# Editing a minibinder against LolA

The target is LolA, the outer membrane lipoprotein carrier protein of Pseudomonadota.

Target sequence: MKRRTFLFAGLLALLPVSAHADDALLKEIAARVADSPVLRAEFSQTKTLAAMRKPFRIAGHFTYARDAGVLWQVASPYTVRYLIDARGTVEIGPDGQRKARASREAAGAAQAGQIMQALLSADLAPLQSSFELKPVRGADRWHVTLTPRKAEVARHLEHITVAGNTAVEQVDIFEAGGDHTEIRFTAIERDTRLNDAETALFARPD

Starting binder sequence: MDEFRFFLSIFFGDPLVFLFAVALALGRRPALERVRRAYPDDPERTRRGEAVFEAFRAEDDFRLDPEDVRRLRAYFERELRR

This is the structural model for those sequences.
Amino acid sequence: MKRRTFLFAGLLALLPVSAHADDALLKEIAARVADSPVLRAEFSQTKTLAAMRKPFRIAGHFTYARDAGVLWQVASPYTVRYLIDARGTVEIGPDGQRKARASREAAGAAQAGQIMQALLSADLAPLQSSFELKPVRGADRWHVTLTPRKAEVARHLEHITVAGNTAVEQVDIFEAGGDHTEIRFTAIERDTRLNDAETALFARPD
Amino acid sequence: MDEFRFFLSIFFGDPLVFLFAVALALGRRPALERVRRAYPDDPERTRRGEAVFEAFRAEDDFRLDPEDVRRLRAYFERELRR
């Protein structure tokens, strides 16, 4: 009777220890990524199709402002800018013309902004309602794996991994069909404020 | 969930841009015409797809053997139905 009770209590104790360690590591990761009002970086994005080994590539620059949103600027091989904030996503063409996405795309605009902000800040805890998060402390870089909780999402998305040290350095997206997107961040810069051009872009009319 | 997958691809790549690049990589006018019919005329995205394809072709070691073509065609047909 006593020994069976002790074994049952031991099994219950294992659950709290595991969940507590993951939550603590997620907090450590969020704190390790330096907290600055503005973050800028260059990005290189490759998409490798399961059907072929040679990837497609695009590259550009982003600006993340904690109090304004994300400016995602593709520069090569084409030019487009995406302004992503709490109101949604706006596409800005090479001629400066702004257009909101269609209603199908707009339905997920707030979720996309939340995901992008969480990825860039490494404050991933808000995503726990939609994803199972598995943080790992690596030798040089931390890693977090995000696995979708809903089966409907899992039919399209296998998982996302995020890796970095004092900033997010890499994001990998693994689609259920075997397609893989890798985004690498370099030339990471921190600042206290936006420049005039960035401020004008974020001050968009509705 | 097409909306969720498509939306994540906006962050990490425009799927229409990559679909056009795939159609151009096949080098087939009928395939390109099917893509244009499935996705209403969007000259800006077509131009982006062309730019991605030309960059892809310009890299050293660009080759598609017959098996690559078969796999890529199957991928294209699957994505076009979405």

Every structure and binding outcome here is a computed prediction, and none comes from a laboratory measurement.

## Arg5Glu, Phe6Glu, Phe56His

What happens when the starting binder, our parent, takes glutamate in place of both Arg5 and Phe6, and histidine in place of Phe56? Predicted binding is reduced. The binder's Phe56 lies along LolA's Met52, Lys54, Pro55 and Phe56. Histidine keeps only part of that packing and trades a backbone hydrogen bond with Lys54 for a bond to Pro55's backbone. That may outweigh Glu6's new salt bridge to LolA's Arg101.

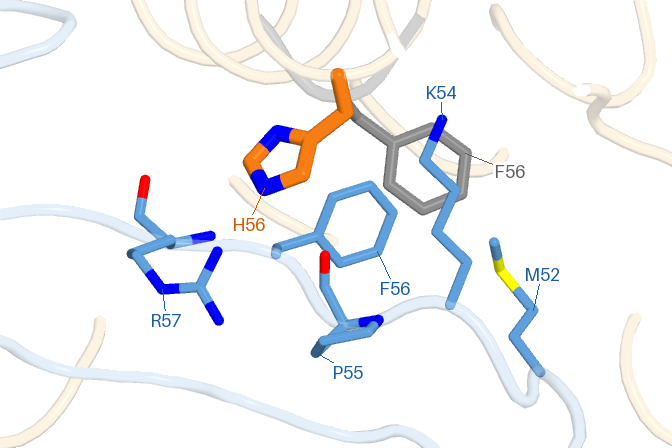
Histidine in place of binder Phe56, near LolA's Met52, Lys54 and Phe56, with the old side chain gray, the new orange and the target blue. Here and below, any dashes link polar atoms that lie close in one sampled model; the text follows the consensus of the predictions, so the two can differ.

## Asp2Glu, Phe4Asn, Arg71Gln

How about glutamate in place of Asp2, asparagine in place of Phe4 and glutamine in place of Arg71? Predicted binding is essentially unchanged, and the parent stays. Position 4 leaves LolA's Val153 and Leu157, while Gln71 exchanges a hydrogen bond for broader contact with the target's Ala50 to Met52 loop. Losses and gains may cancel.

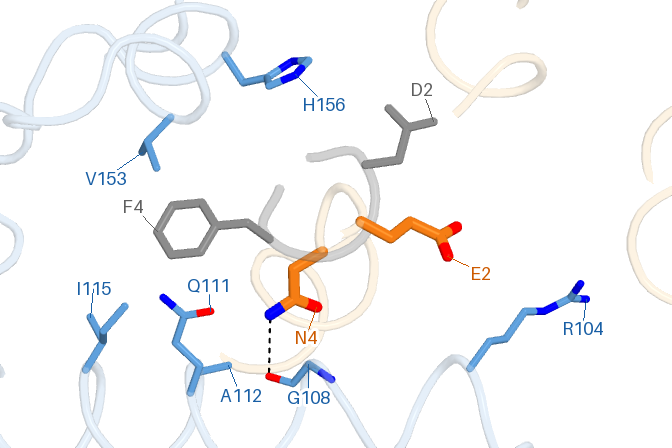
Asparagine in place of Phe4 and glutamate in place of Asp2, near LolA's Gln111, Val153 and His156.

## Met1Lys, Phe12Thr, Arg48Lys

Where does a mutant with lysine in place of both Met1 and Arg48, and threonine in place of Phe12, rank? Lower than the parent. Lys48 preserves arginine's contacts, but Lys1 lets go of LolA's Glu152 and Val153. Thr12 loses the target's Leu119 and Ile183 while adding a backbone hydrogen bond to its Lys47. No single cause can be isolated.

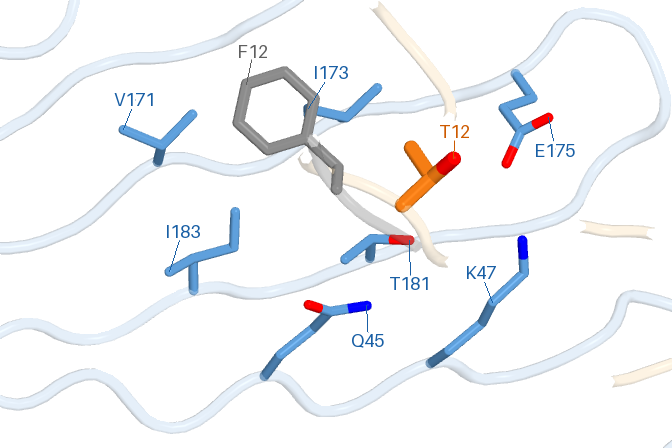
Threonine in place of Phe12, among LolA's Gln45, Lys47 and Ile173.

## Arg5His, Arg45Trp, Glu59Thr

What follows from histidine in place of Arg5, tryptophan in place of Arg45 and threonine in place of Glu59? This mutant is predicted to bind far more weakly. The parent's Glu59 forms a salt bridge with LolA's Arg57, which neutral threonine cannot do, but the mutant's placement is too uncertain to confirm an explanation.

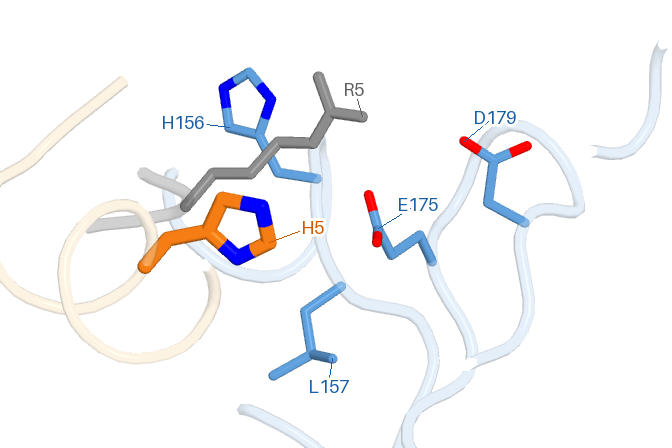
Histidine in place of Arg5, near LolA's His156 and Glu175.

## Met1Asn, Phe7Val, Val17His

Do asparagine in place of Met1, valine in place of Phe7 and histidine in place of Val17 help or hurt? They are predicted to impair binding. His17 gains a hydrogen bond to LolA's Tyr78, but Asn1 has no lasting contact. Val7 still meets the target's Ala112, though its small, branched side chain may suit the first helix less well.

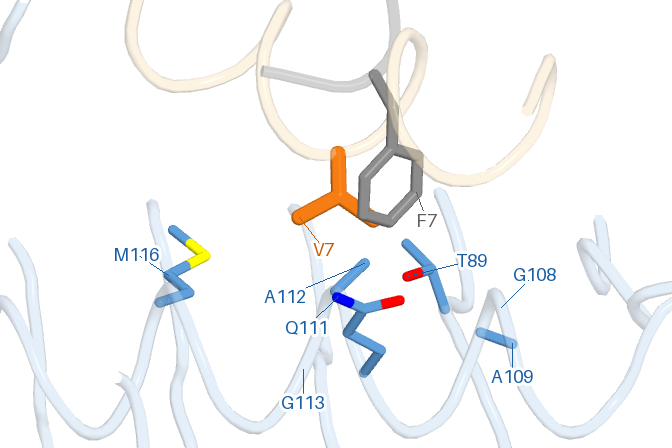
Valine in place of Phe7, beside LolA's Ala112 and Met116.

## Met1Leu, Glu44Pro, Asp61Ser

And leucine in place of Met1, proline in place of Glu44 and serine in place of Asp61? The mutant ranks far lower, with no reliable bound arrangement. Glu44 and Asp61 only graze LolA in the parent, so one possibility is internal damage: proline lacks a backbone amide hydrogen and could disrupt the fourth helix.

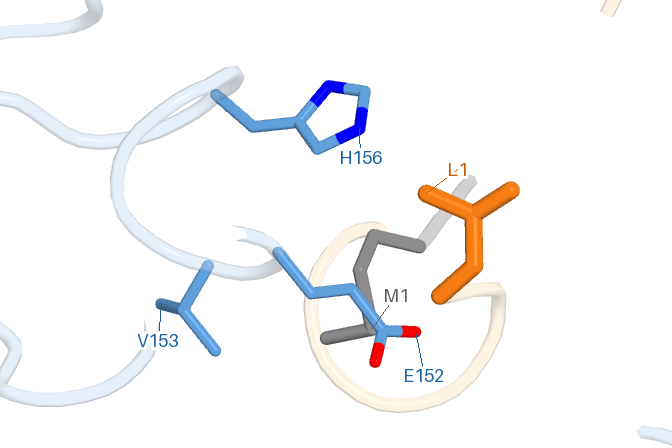
Leucine in place of Met1, near LolA's Glu152, Val153 and His156.

## Met1Thr, Phe18Gln, Arg48Met

What would you expect from threonine in place of Met1, glutamine in place of Phe18 and methionine in place of Arg48? Predicted binding is reduced. Thr1 disengages, and Gln18, in the second helix, hydrogen-bonds to LolA's Lys47 but abandons the target's Phe56. Met48 still lies against LolA's Tyr78 and Val80, without the charge to pair with its Glu91. The missing ring and charge may both matter.

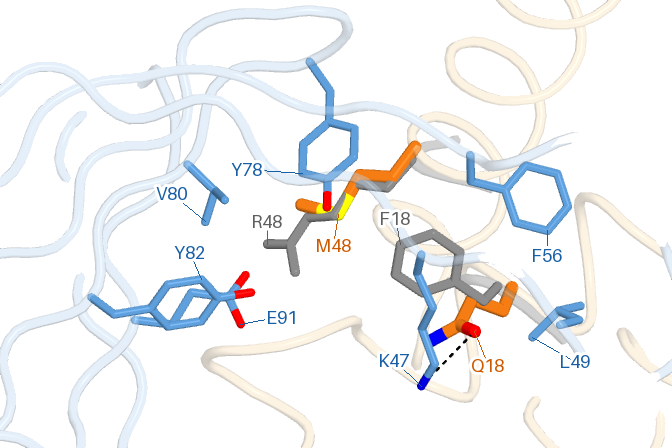
Methionine in place of Arg48 and glutamine in place of Phe18, with LolA's Lys47, Phe56, Tyr78 and Glu91.

## Ile10Arg, Phe56His, Phe62Leu

How does the binder fare with arginine in place of Ile10, histidine in place of Phe56 and leucine in place of Phe62? It is predicted to bind more weakly. Arg10 pairs with LolA's Glu91 but also approaches its positive Arg101, which may offset the gain. His56 again loses the target's Met52 and the backbone bond to its Lys54.

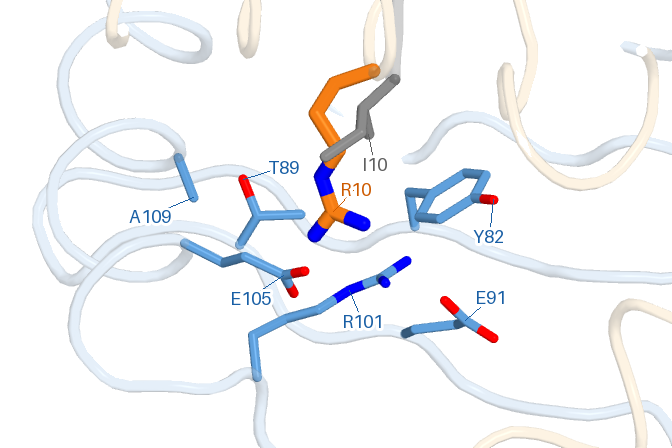
Arginine in place of Ile10, near LolA's Tyr82, Glu91 and Arg101.

## Asp14Ser, Glu44Asp, Asp60Arg

What of serine in place of Asp14, aspartate in place of Glu44 and arginine in place of Asp60? Predicted binding is greatly reduced. The original residues hardly reach LolA, and Asp44 even gains a salt bridge to its Lys99, so local contacts do not explain this. Elsewhere, the binder's Phe56 loses its backbone bond to LolA's Lys54.

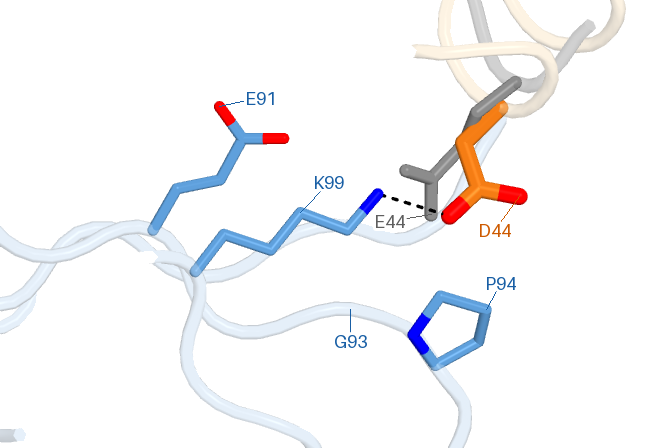
Aspartate in place of Glu44, beside LolA's Pro94 and Lys99.

## Phe6Lys, Phe11Tyr, Val52Ile

Which way do lysine in place of Phe6, tyrosine in place of Phe11 and isoleucine in place of Val52 move the ranking? Much lower. The parent's Phe11 rests on LolA's Met116, where an added hydroxyl might be costly to bury. That remains a guess, since the mutant cannot be placed dependably.

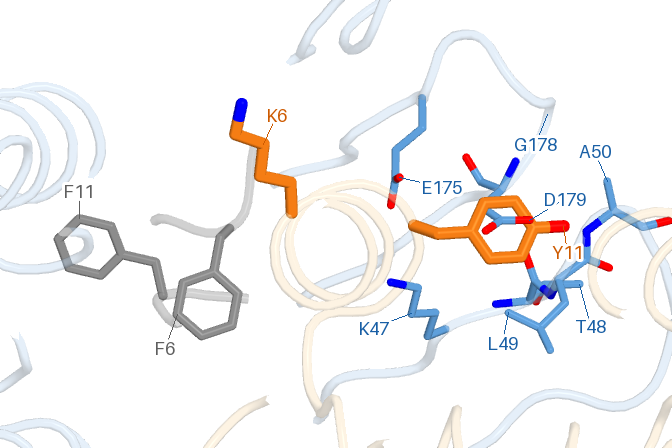
Tyrosine in place of Phe11 and lysine in place of Phe6, overlaid on the parent's pose, with LolA's Lys47, Leu49 and Asp179.

## Met1Gln, Asp2Phe, Val52Arg

What if we have glutamine in place of Met1, phenylalanine in place of Asp2 and arginine in place of Val52? These edits are predicted to impair binding severely. Val52 nestles against LolA's Phe56, Pro77 and Tyr78. Arginine reaches instead for the target's Tyr78, Val80 and Glu91, and the binder's Arg48 loses its packing there, suggesting competition for one site. Phe2 picks up LolA's Val153 as Gln1 releases it.

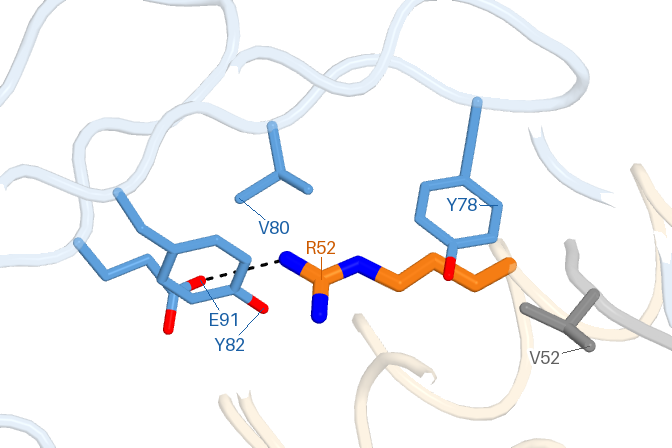
Arginine in place of Val52, with the parent overlaid on the new pose, near LolA's Tyr78, Val80 and Glu91.

## Phe4Leu, Phe18Tyr, Leu72Lys

How do leucine in place of Phe4, tyrosine in place of Phe18 and lysine in place of Leu72 compare with the parent? The mutant ranks far lower, and its contacts are too uncertain to read. Phe4 has already been replaced without net cost, so suspicion falls on added polarity where Phe18 meets LolA's Phe56 and Leu72 meets its Met52.

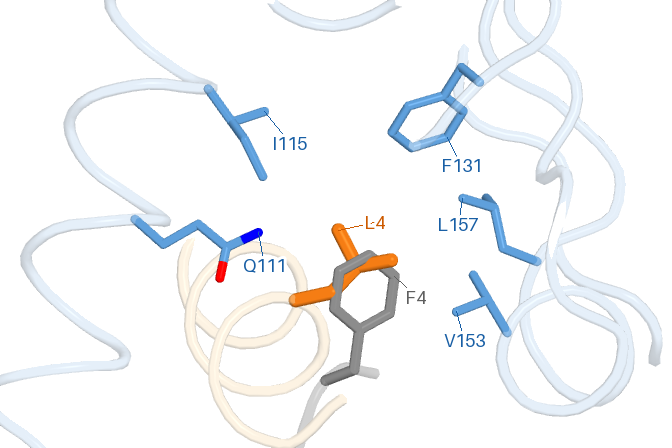
Leucine in place of Phe4, near LolA's Val153 and Leu157.

## Phe18Arg, Arg45Met, Asp68Glu

What comes of arginine in place of Phe18, methionine in place of Arg45 and glutamate in place of Asp68? Predicted binding is sharply reduced. Glu68 gains a salt bridge to LolA's Arg53, but Arg18 finds no stable partner, and the binder's Ala21 and Val22 also leave the target's Phe56. A charge at position 18 plausibly unsettles this hydrophobic cluster.

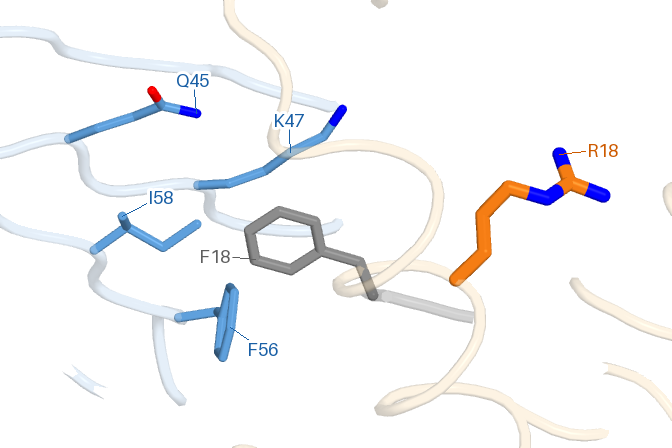
Arginine in place of Phe18, near LolA's Lys47 and Phe56.

## Phe12Gly, Asp61Gly, Asp68Glu

What about glycine in place of both Phe12 and Asp61, with glutamate in place of Asp68? Predicted binding is improved, and this mutant becomes the parent. Gly12 gives up the ring's packing and a bond to LolA's Gln45, but its backbone now bonds to the target's Lys47 and Thr181. The binder's Phe7 takes over contact with LolA's Leu119, and Gly61 bonds through its backbone to the target's Lys54. Glycine's flexibility may permit these close approaches.

Glu68, longer than aspartate, reaches from the fifth helix to lie on LolA's Met52 and engage both the charge and backbone of its Arg53. Credit belongs to the edits together.

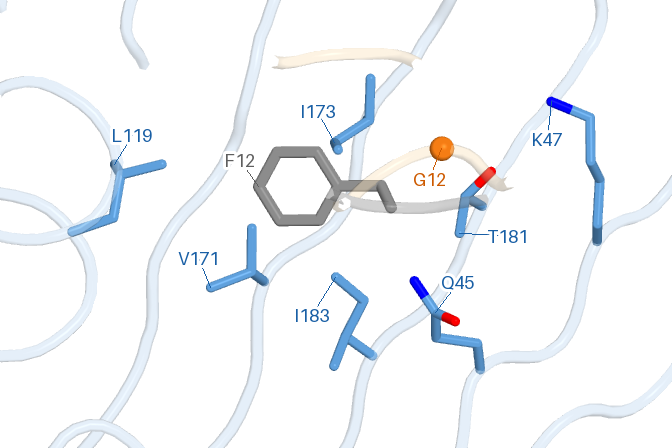
Glycine in place of Phe12, among LolA's Lys47, Leu119 and Thr181.

## Phe6Glu, Ala25Leu, Val52Leu

On this parent, what do glutamate in place of Phe6 and leucine in place of both Ala25 and Val52 do? The mutant is predicted to bind more tightly and becomes the parent in turn. Leu25 reaches LolA's Met52 and Phe56, apparently filling space that alanine leaves empty. Leu52 keeps the target's Phe56 and Pro77 but drops its Tyr78. Glu6 packs less widely than the ring it replaces, yet adds a hydrogen bond to LolA's Thr89.

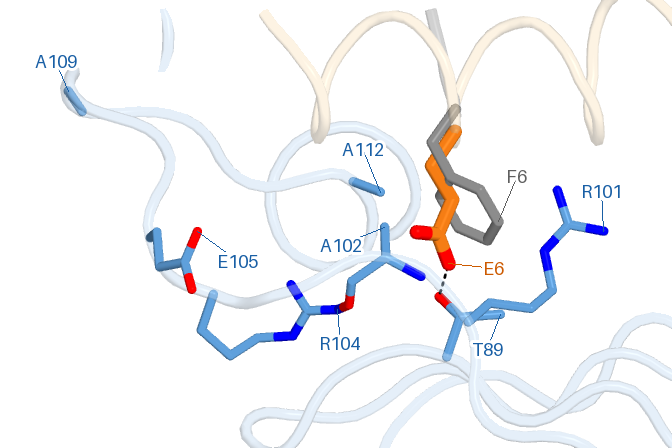
Glutamate in place of Phe6, beside LolA's Thr89, Arg101 and Ala112.

## Met1Arg, Asp2Tyr, Arg71Val

Where do arginine in place of Met1, tyrosine in place of Asp2 and valine in place of Arg71 take us? The mutant ranks about level with the parent, which is kept. Arg1 leaves LolA's Glu152 while Tyr2 finds its His156. Val71 swaps a hydrogen bond to the target's Ala51 for nonpolar contact with its Leu49, Ala50 and Met52, seemingly an even trade.

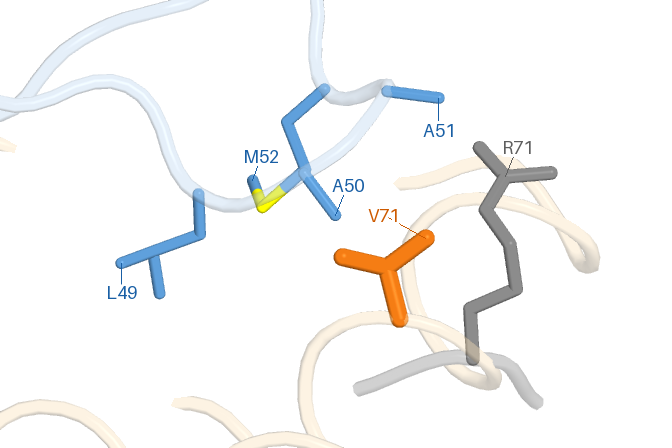
Valine in place of Arg71, along LolA's Leu49 to Met52.

## Phe18Gln, Phe56Tyr, Tyr75Gln

What is the effect of glutamine in place of both Phe18 and Tyr75, with tyrosine in place of Phe56? The mutant is predicted to bind much more weakly, and it sits differently on LolA. Neither glutamine holds a contact, and Tyr56 loses the target's Met52, Lys54 and Pro55. The original rings probably help set the binder's orientation.

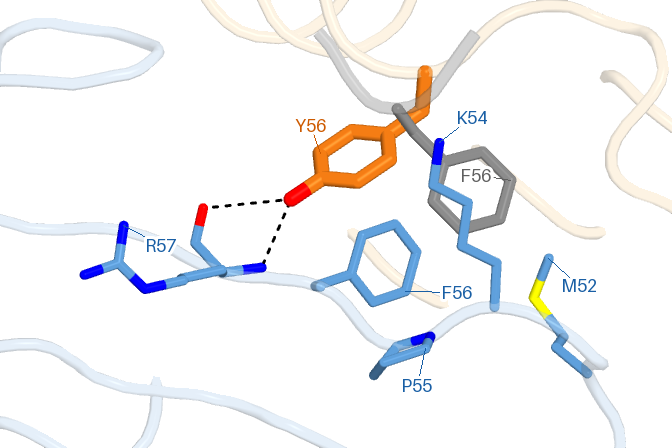
Tyrosine in place of binder Phe56, near LolA's Met52, Phe56 and Arg57.

## Leu25Phe, Leu64Ile, Glu68Tyr

How would you rank phenylalanine in place of Leu25, isoleucine in place of Leu64 and tyrosine in place of Glu68? The mutant ranks far below the parent. All the replaced residues touch LolA's Met52, so larger rings may crowd it, and tyrosine cannot keep the salt bridge to its Arg53. Without a trustworthy modelled complex, both ideas are tentative.

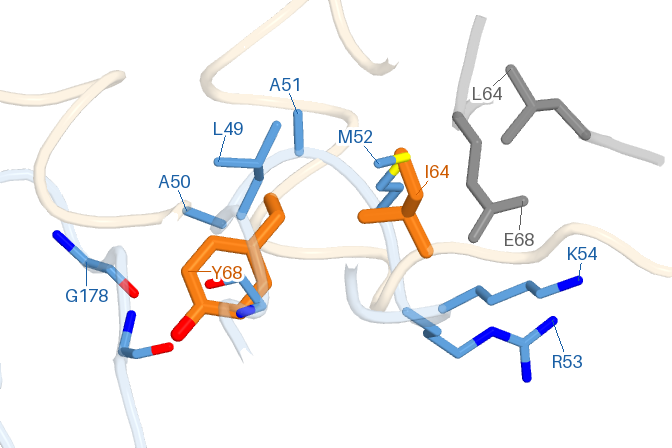
Tyrosine in place of Glu68 and isoleucine in place of Leu64, overlaid on the parent's pose, near LolA's Met52 and Arg53.

## What LolA wants from a binder

The highest-ranking design carries glycine in place of Phe12 and Asp61, glutamate in place of Phe6 and Asp68, and leucine in place of Ala25 and Val52. Its interface is predicted with confidence.

Final binder sequence: MDEFREFLSIFGGDPLVFLFAVALLLGRRPALERVRRAYPDDPERTRRGEALFEAFRAEDGFRLDPEEVRRLRAYFERELRR

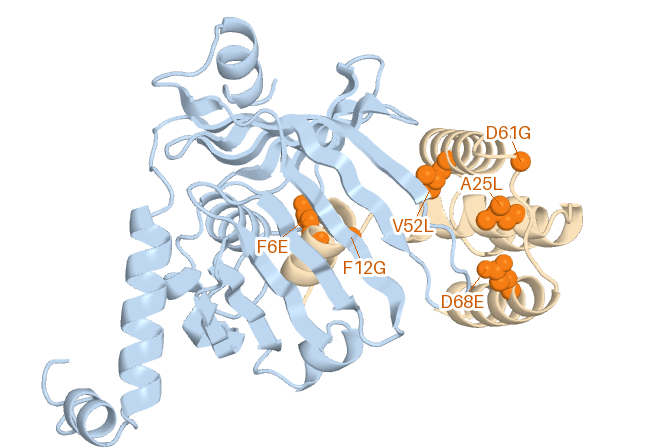
The final complex, with LolA pale blue, the binder pale orange and side chains that differ from the start as orange spheres.

The predictions favor a hydrophobic face on the first helix, where Phe7, Ile10 and Phe11 meet a surface including LolA's Trp72, Met116, Leu119 and Ile173. Beside them, Glu6 and the backbone of Gly12 supply hydrogen bonds.

They also favor nonpolar cover for LolA's Met52 and Phe56: phenylalanine at binder positions 18 and 56, and leucine at 25, 52, 64 and 72. Complementary charges surround this cluster, with the binder's Arg48 facing LolA's Glu91, Glu59 facing its Lys54 and Arg57, and Glu68 facing its Arg53. Binder position 71 appears tolerant.

Because the edits come in groups, single-position lessons are inferences. Still, the predictions argue against more polar residues at binder positions 18 and 56, arginine at 52, proline within the fourth helix, and new salt bridges gained at the expense of hydrophobic packing around LolA's Phe56.